The starting design is a 116-residue nanobody, modelled against a toxin of the RelE/ParE family from a Peptococcus type II toxin-antitoxin system. All structures and binding changes here are computed predictions, and none has been measured. Residues are numbered sequentially along each chain, without an antibody numbering scheme.

Target: METVLLDDNRQLAQFLKQQRVSQEVFLQRALVRYRDVVRLHPEKIKTVPGAKHKGAMIFEFKLPFEAYRSFRVAFVRQDRQLRIIFASHEIKKKEFTKALKKTALVD

Starting nanobody: QVQLQESGGGLVQAGGSLRLSCAASGNISGIGYMGWYRQAPGKEREFVAGILFGSTFYADSVKGRFTISRDNAKNTVYLQMNSLKPEDTAVYYCAAKDFLTNKDYWGQGTQVTVSS

A model of the two together, with the target as the first chain:
Amino acid sequence: METVLLDDNRQLAQFLKQQRVSQEVFLQRALVRYRDVVRLHPEKIKTVPGAKHKGAMIFEFKLPFEAYRSFRVAFVRQDRQLRIIFASHEIKKKEFTKALKKTALVD
Amino acid sequence: QVQLQESGGGLVQAGGSLRLSCAASGNISGIGYMGWYRQAPGKEREFVAGILFGSTFYADSVKGRFTISRDNAKNTVYLQMNSLKPEDTAVYYCAAKDFLTNKDYWGQGTQVTVSS
Repeated sequence: METVLLDDNRQLAQFLKQQRVSQEVFLQRALVRYRDVVRLHPEKIKTVPGAKHKGAMIFEFKLPFEAYRSFRVAFVRQDRQLRIIFASHEIKKKEFTKALKKTALVD
Repeated sequence: QVQLQESGGGLVQAGGSLRLSCAASGNISGIGYMGWYRQAPGKEREFVAGILFGSTFYADSVKGRFTISRDNAKNTVYLQMNSLKPEDTAVYYCAAKDFLTNKDYWGQGTQVTVSS
């Protein structure tokens, strides 16, 4: 069974505080969404072209969170683990990618 | 350019078994997902089983009866279907996703018919 973890970085920690979302709830919702996407809509998991995190390919998907908000989530895969490295309220892929590429998370 | 070729379909009695194969060829270095889908007449295509980076996933309707596996050396994915039911009758499609290009690929399908 694949494990989903939050990366220990300041960008992600500050995002969750700003959104007033606990790490536990965020992880549970991300795990459920990830498994639904793979089972039903694997086409919705995409790469962030031209971007890597410590040499690893970056993947992203949209995370509907509540009736009134959604996030977009970036993750890397490492040794049977999915490590979430970044999240944003910006759900448009182009703007999400732009925001991610401005961070030190991208090589 | 990825080509997917399914094989192993056919007619089988209820309770029987079949093994489907899907061989991937072409520029396959970016393929990180392969899976099986099925479509019965008059119904929408539905997910059956998939492998994403070595992790397996199954539709609830096939858990415990179907097993997906992948031979990385041959870039071939298999679907072992046991305890087949007439409800499993469908055209089975192999699908793959290339994560370097974000492109999806589909095979032509193979018919599985389970008689009562």

The nanobody meets a helical stretch of the target with Tyr33 and Tyr37 against its Pro42, and Phe47 and Asp60 against its Arg39. In CDR2, Leu52 and Phe57 cover the target's Val38, Phe53 reaches the strand residues Phe59 and Arg77, and Ser55 hydrogen-bonds to Glu2. CDR3 runs along the target from Glu43 to Thr47.

Is glycine in place of Asn102 a gain-of-affinity mutation? No, predicted affinity falls. In CDR3, the asparagine lies against the target's Lys46 and hydrogen-bonds to Thr47. The variant has no reliable pose, so perhaps the starting design needs that grip.

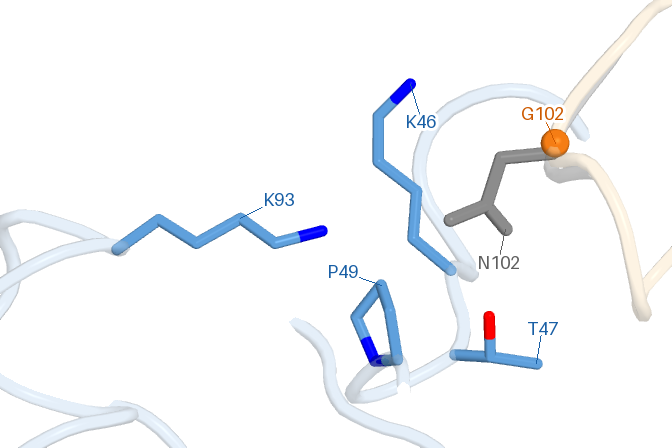
Glycine in place of Asn102, overlaid on the earlier pose near the target's Lys46 and Thr47, with the old side chain gray, the new residue orange and the target's residues blue. These views use one predicted model apiece and draw its polar contacts as dashes; the text follows the consensus of the predictions, so the two can differ.

How does a variant with methionine in place of Leu52 and glutamate in place of Asn102 fare? It is predicted to fare worse. The mutations alter a hydrophobic contact with the target's Tyr34 and Val38 and a polar one with Thr47. The model cannot place this variant with confidence, and either could be responsible.

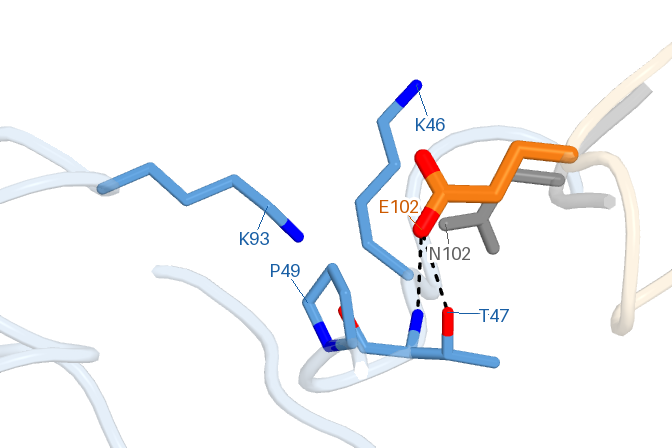
Glutamate in place of Asn102, near the target's Lys46, Thr47 and Lys93.

What's the likely effect of arginine in place of Tyr33, phenylalanine in place of Leu52 and isoleucine in place of Ser55? Likely a loss in binding. Arginine puts a charge where a ring met the target's Pro42, and isoleucine cannot keep serine's hydrogen bond to Glu2. With the pose uncertain, these are only possible causes.

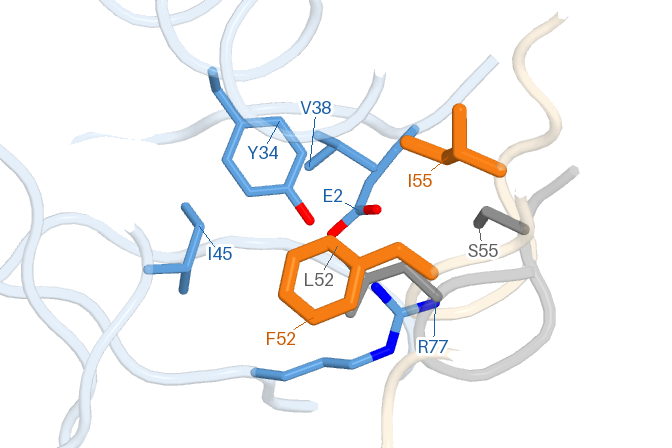
Phenylalanine in place of Leu52 and isoleucine in place of Ser55, with the target's Glu2, Tyr34 and Val38.

Is binding preserved with isoleucine in place of Gly54? Yes, essentially preserved in the prediction, though the variant's pose is doubtful. This CDR2 glycine has no consistent contact with the target, so there may be little to lose. The starting sequence remains the working design.

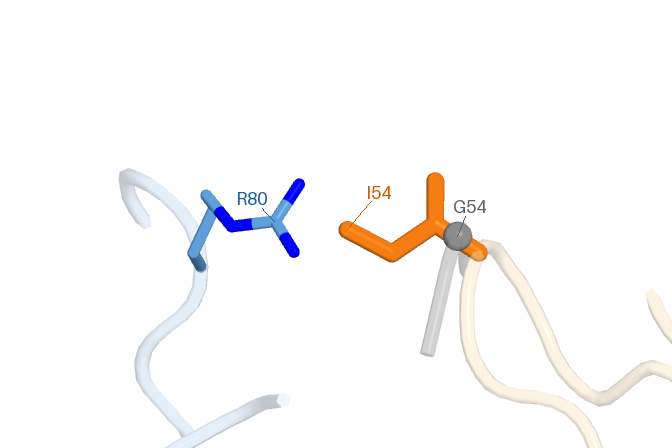
Isoleucine in place of Gly54, near the target's Arg80.

Would phenylalanine in place of Leu52, on its own, make a stronger or weaker candidate? Stronger, the model suggests. Leucine touches the target's Tyr34 and Val38, while the ring keeps Tyr34 and reaches Ile45 and Phe75. It probably fills this hydrophobic patch more completely. Phe52 enters the working design, a reminder that a useful mutation can hide within a losing combination.

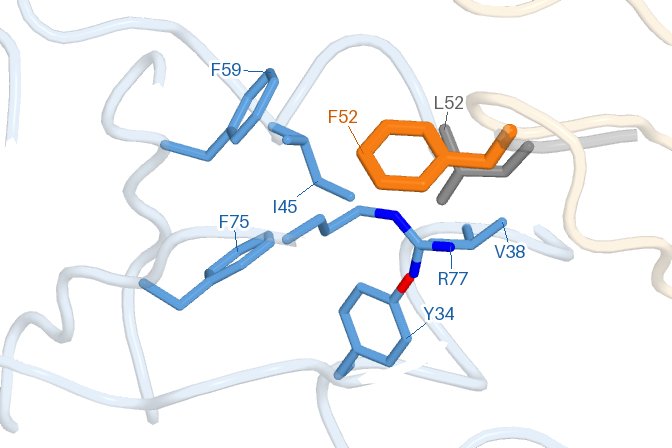
Phenylalanine in place of Leu52, among the target's Tyr34, Val38, Ile45 and Phe75.

Do proline in place of Gly54 and methionine in place of Asp104 help or hurt? Together they help predicted binding, and both are kept. Where glycine only grazed the target's Arg80, proline rests against Asp79 and Arg80, with a backbone hydrogen bond to the arginine. In CDR3, an aspartate beside the target's similarly charged Glu43 gives way to a methionine against Pro42. The binder's Phe52 also gains a backbone bond to Arg77. A stiffer CDR2 or less charge repulsion could account for the gain.

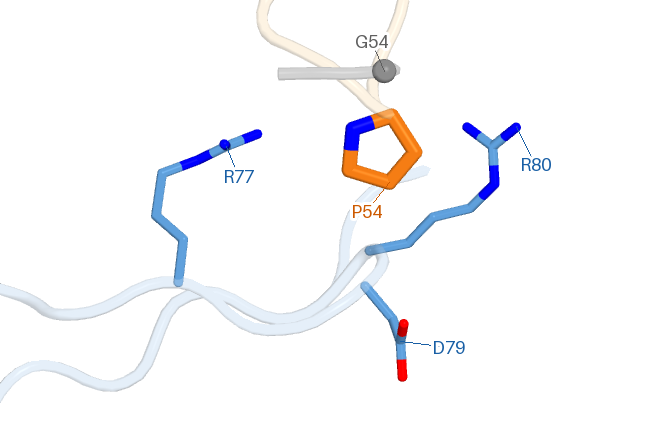
Proline in place of Gly54, beside the target's Arg77, Asp79 and Arg80.

Does alanine in place of Lys97 raise affinity? Yes, computed affinity improves, and the alanine stays. This CDR3 lysine hydrogen-bonds to the target's backbone at Pro42, Glu43 and Ile45, whereas alanine simply nestles against Pro42 and Glu43. Confining a long, charged side chain may cost more than those bonds repay. Nearby, the binder's Tyr37 trades its Pro42 contact for a bond to the backbone of Arg39, and Phe99 loses touch with Thr47.

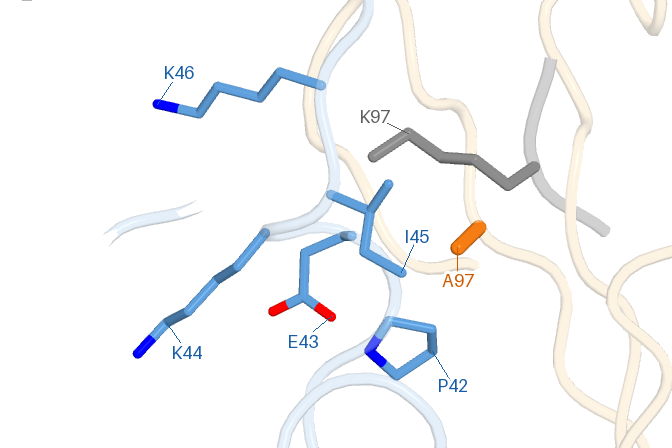
Alanine in place of Lys97, with the target's Pro42, Glu43 and Ile45.

How does glutamine in place of Phe52 compare with the working design? It is predicted to fare far worse, and no dependable pose emerges. The ring sits among the target's Tyr34, Ile45, Phe59 and Arg77, and a polar amide is probably a poor substitute in such greasy surroundings.

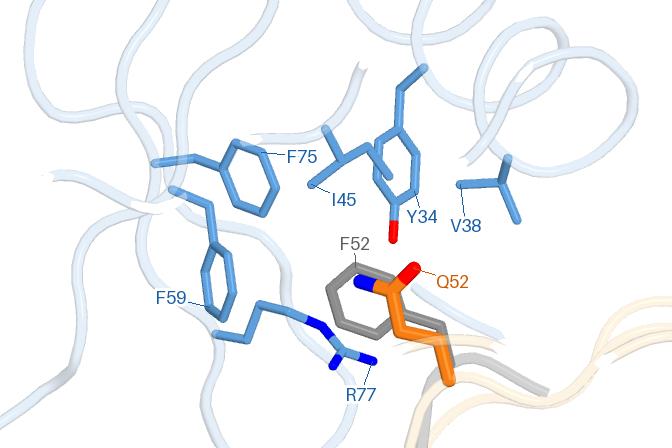
Glutamine in place of Phe52, overlaid on the earlier pose among the target's Tyr34, Ile45, Phe59 and Arg77.

What should we expect from threonine in place of Phe53, serine in place of Leu100 and glycine in place of Asn102? Likely a large gain in binding, and all three are carried forward. Threonine keeps the backbone bond to the target's Arg77. In CDR3, serine only brushes Thr47, where leucine rested, and glycine gives up asparagine's hold on Glu43 and Lys46. The contacts do not explain the gain, although smaller residues might let the loops settle. Gly102 alone set the starting design back, so its effect may depend on its neighbours.

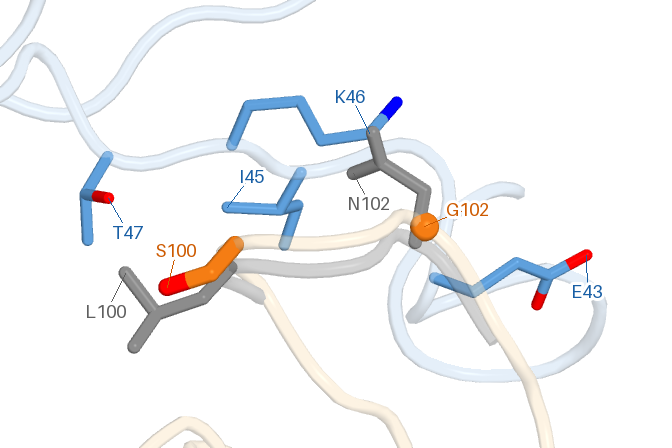
Glycine in place of Asn102 and serine in place of Leu100, near the target's Glu43, Lys46 and Thr47.

Does binding survive asparagine in place of Phe99? Yes, it is predicted to be about the same, and the working design keeps Phe99. The ring lies against the target's Ile45, Lys46 and Phe59, while asparagine hydrogen-bonds to the backbone of Pro42 and Ile45. Either residue pairs its own backbone with that of Thr47. Despite some reshuffling elsewhere, polar bonds appear to make up for the lost packing.

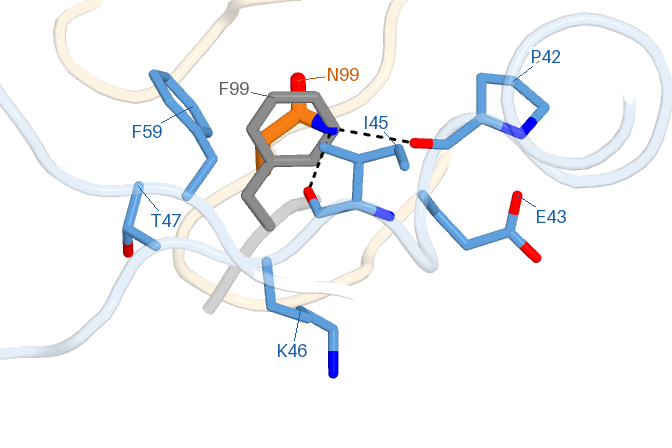
Asparagine in place of Phe99, with the target's Pro42, Ile45, Thr47 and Phe59.

Would threonine in place of Ile28, leucine in place of Phe57 and asparagine in place of Phe99 give a stronger or weaker binder? Weaker, by the prediction. Position 28 in CDR1 has no lasting target contact either way, and Asn99 was neutral alone. Suspicion falls on Leu57, which keeps the target's Val38 and picks up Arg35 but loses Met1 and Tyr34.

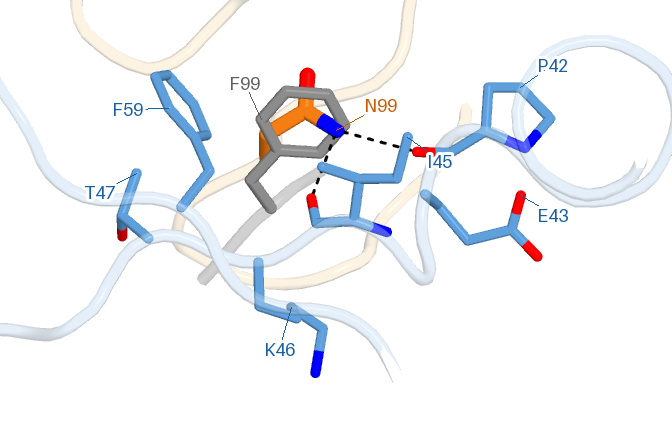
Asparagine in place of Phe99, near the target's Ile45, Lys46 and Thr47.

Does pairing valine in place of Tyr33 with asparagine in place of Phe99 help or hurt? It hurts in the model. The CDR1 tyrosine covers the target's Val38 and Pro42 and hydrogen-bonds to the Val38 backbone, while valine reaches only Pro42. Since Asn99 makes the same bonds as when it was harmless, the shorter side chain at 33 is the likelier cause.

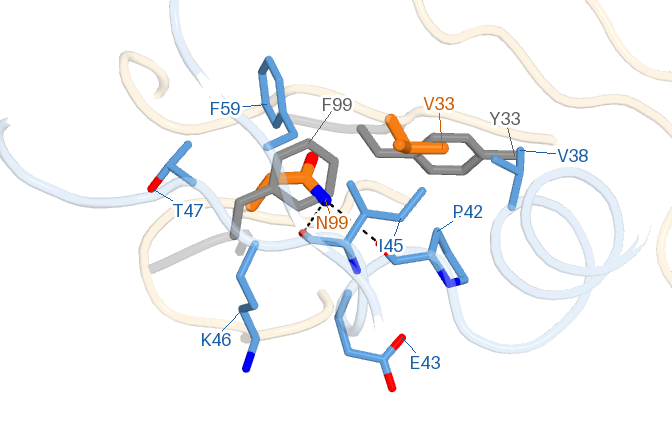
Valine in place of Tyr33 and asparagine in place of Phe99, with the target's Val38, Pro42 and Ile45.

Do phenylalanine in place of Tyr33, tyrosine in place of Phe52 and lysine in place of Ser100 improve affinity? No, they reduce predicted affinity. Phe33 keeps the packing but lacks the hydroxyl to bond with the target's Val38. Tyr52 retains only Arg77, losing Ile45, Phe59 and Phe75, and Lys100 hardly meets Thr47. A hydroxyl may be welcome at 33 and unwelcome at 52, but this variant cannot separate the effects.

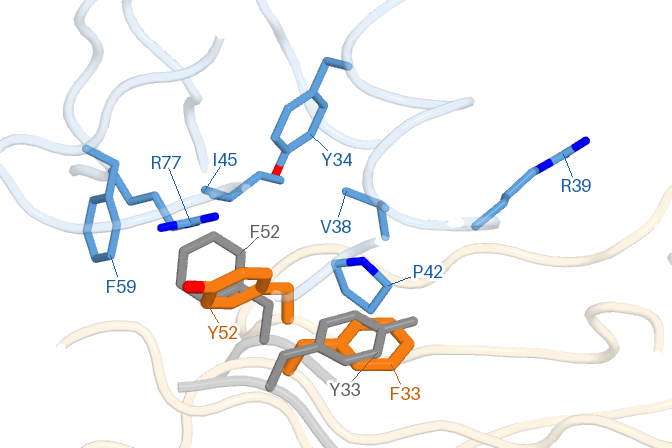
Tyrosine in place of Phe52 and phenylalanine in place of Tyr33, with the target's Val38, Pro42, Ile45 and Arg77.

How does leucine in place of Phe57 fare by itself? Far worse, the model predicts. The ring spans the target's Met1, Tyr34 and Val38, and leucine holds only Val38. Hydrophobicity alone seems insufficient where a broad, flat side chain can bridge the surface.

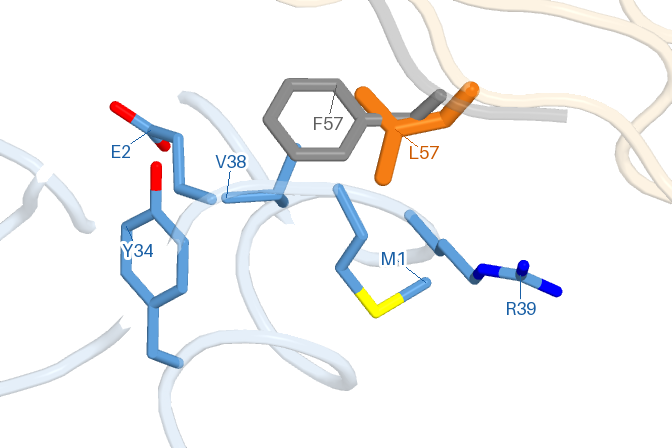
Leucine in place of Phe57, with the target's Met1, Tyr34 and Val38.

What's the likely effect of glutamate in place of Gly102? Likely a large loss in binding. Glycine scarcely touches the target's Glu43 and Lys46, while glutamate forms salt bridges with Lys46 and Lys93, so the contacts do not explain the drop. Exposed salt bridges often contribute little, and the loop may now need glycine's flexibility.

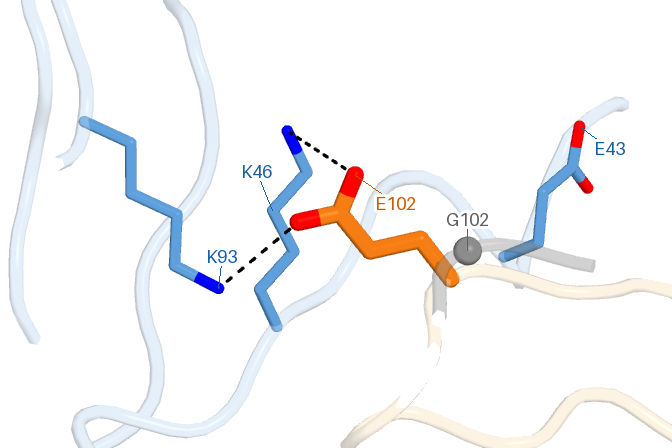
Glutamate in place of Gly102, near the target's Glu43, Lys46 and Lys93.

Is binding preserved with leucine in place of Phe57 and asparagine in place of Phe99? No, predicted binding is reduced, though less severely than with Leu57 alone. Leucine again misses the target's Met1 and Tyr34 but touches Arg35, and the binder's Pro54 gains contact with Arg77, Arg80 and Gln81. That rearrangement may soften the loss.

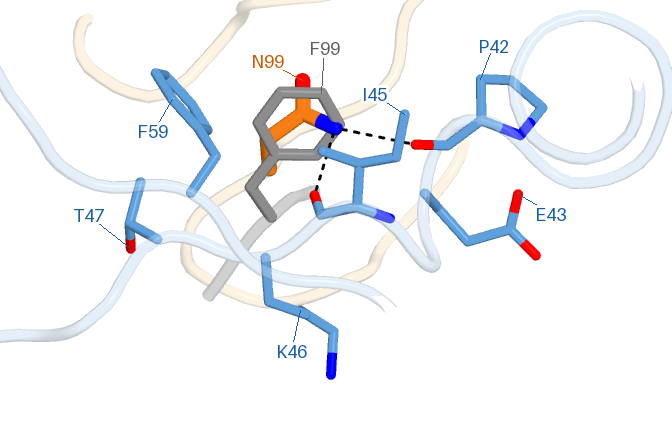
Asparagine in place of Phe99, beside the target's Pro42, Ile45 and Thr47.

Would phenylalanine in place of Tyr33, glycine in place of Thr53 and leucine in place of Gly102 make a stronger or weaker candidate? Much weaker in the prediction, with no trustworthy pose. The variant removes the hydroxyl that bonds to the target's Val38, may loosen CDR2 near Arg77 and adds bulk near Lys46. Any of these could contribute.

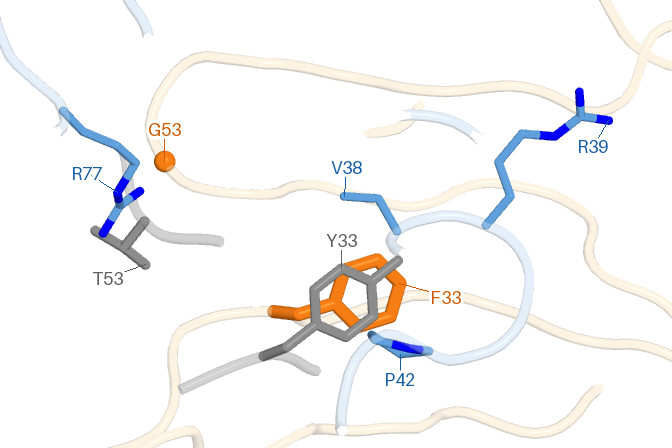
Phenylalanine in place of Tyr33 and glycine in place of Thr53, with the target's Val38, Pro42 and Arg77.

The best design overall carries Phe52, Thr53, Pro54, Ala97, Ser100, Gly102 and Met104. It is predicted to bind far better than the start, and its interface is modelled with confidence.

Final nanobody: QVQLQESGGGLVQAGGSLRLSCAASGNISGIGYMGWYRQAPGKEREFVAGIFTPSTFYADSVKGRFTISRDNAKNTVYLQMNSLKPEDTAVYYCAAADFSTGKMYWGQGTQVTVSS

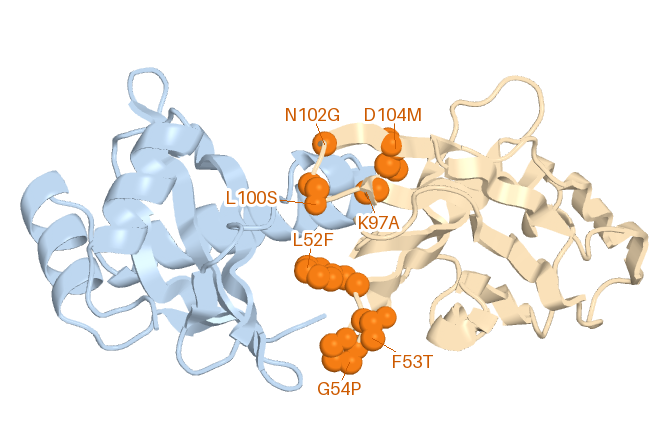
The final complex, with the target pale blue, the binder pale orange and the side chains that differ from the start as orange spheres.

For this target, the predictions favor a binder built around aromatic side chains. Phenylalanine suits position 52, against the target's Ile45, Phe59 and Phe75, and position 57, across Met1, Tyr34 and Val38. Tyrosine at 33 appears valuable for both covering Pro42 and bonding to Val38. Around these, the binder's Tyr37 and Phe47 hold the target's Arg39, Ser55 bonds to Glu2, and the backbone at 52 and 53 bonds to Arg77.

In CDR3, the predictions favor uncharged residues facing the target's Pro42 and Glu43: alanine at 97 and, less certainly, methionine at 104. Position 99 accepts phenylalanine or asparagine, with its backbone paired to Thr47. Small residues at 53, 100 and 102 are supported only as a group. The changes to avoid are a polar side chain at 52, a smaller one at 57 or probably 33, and a glutamate at 102, however inviting the target's lysines look.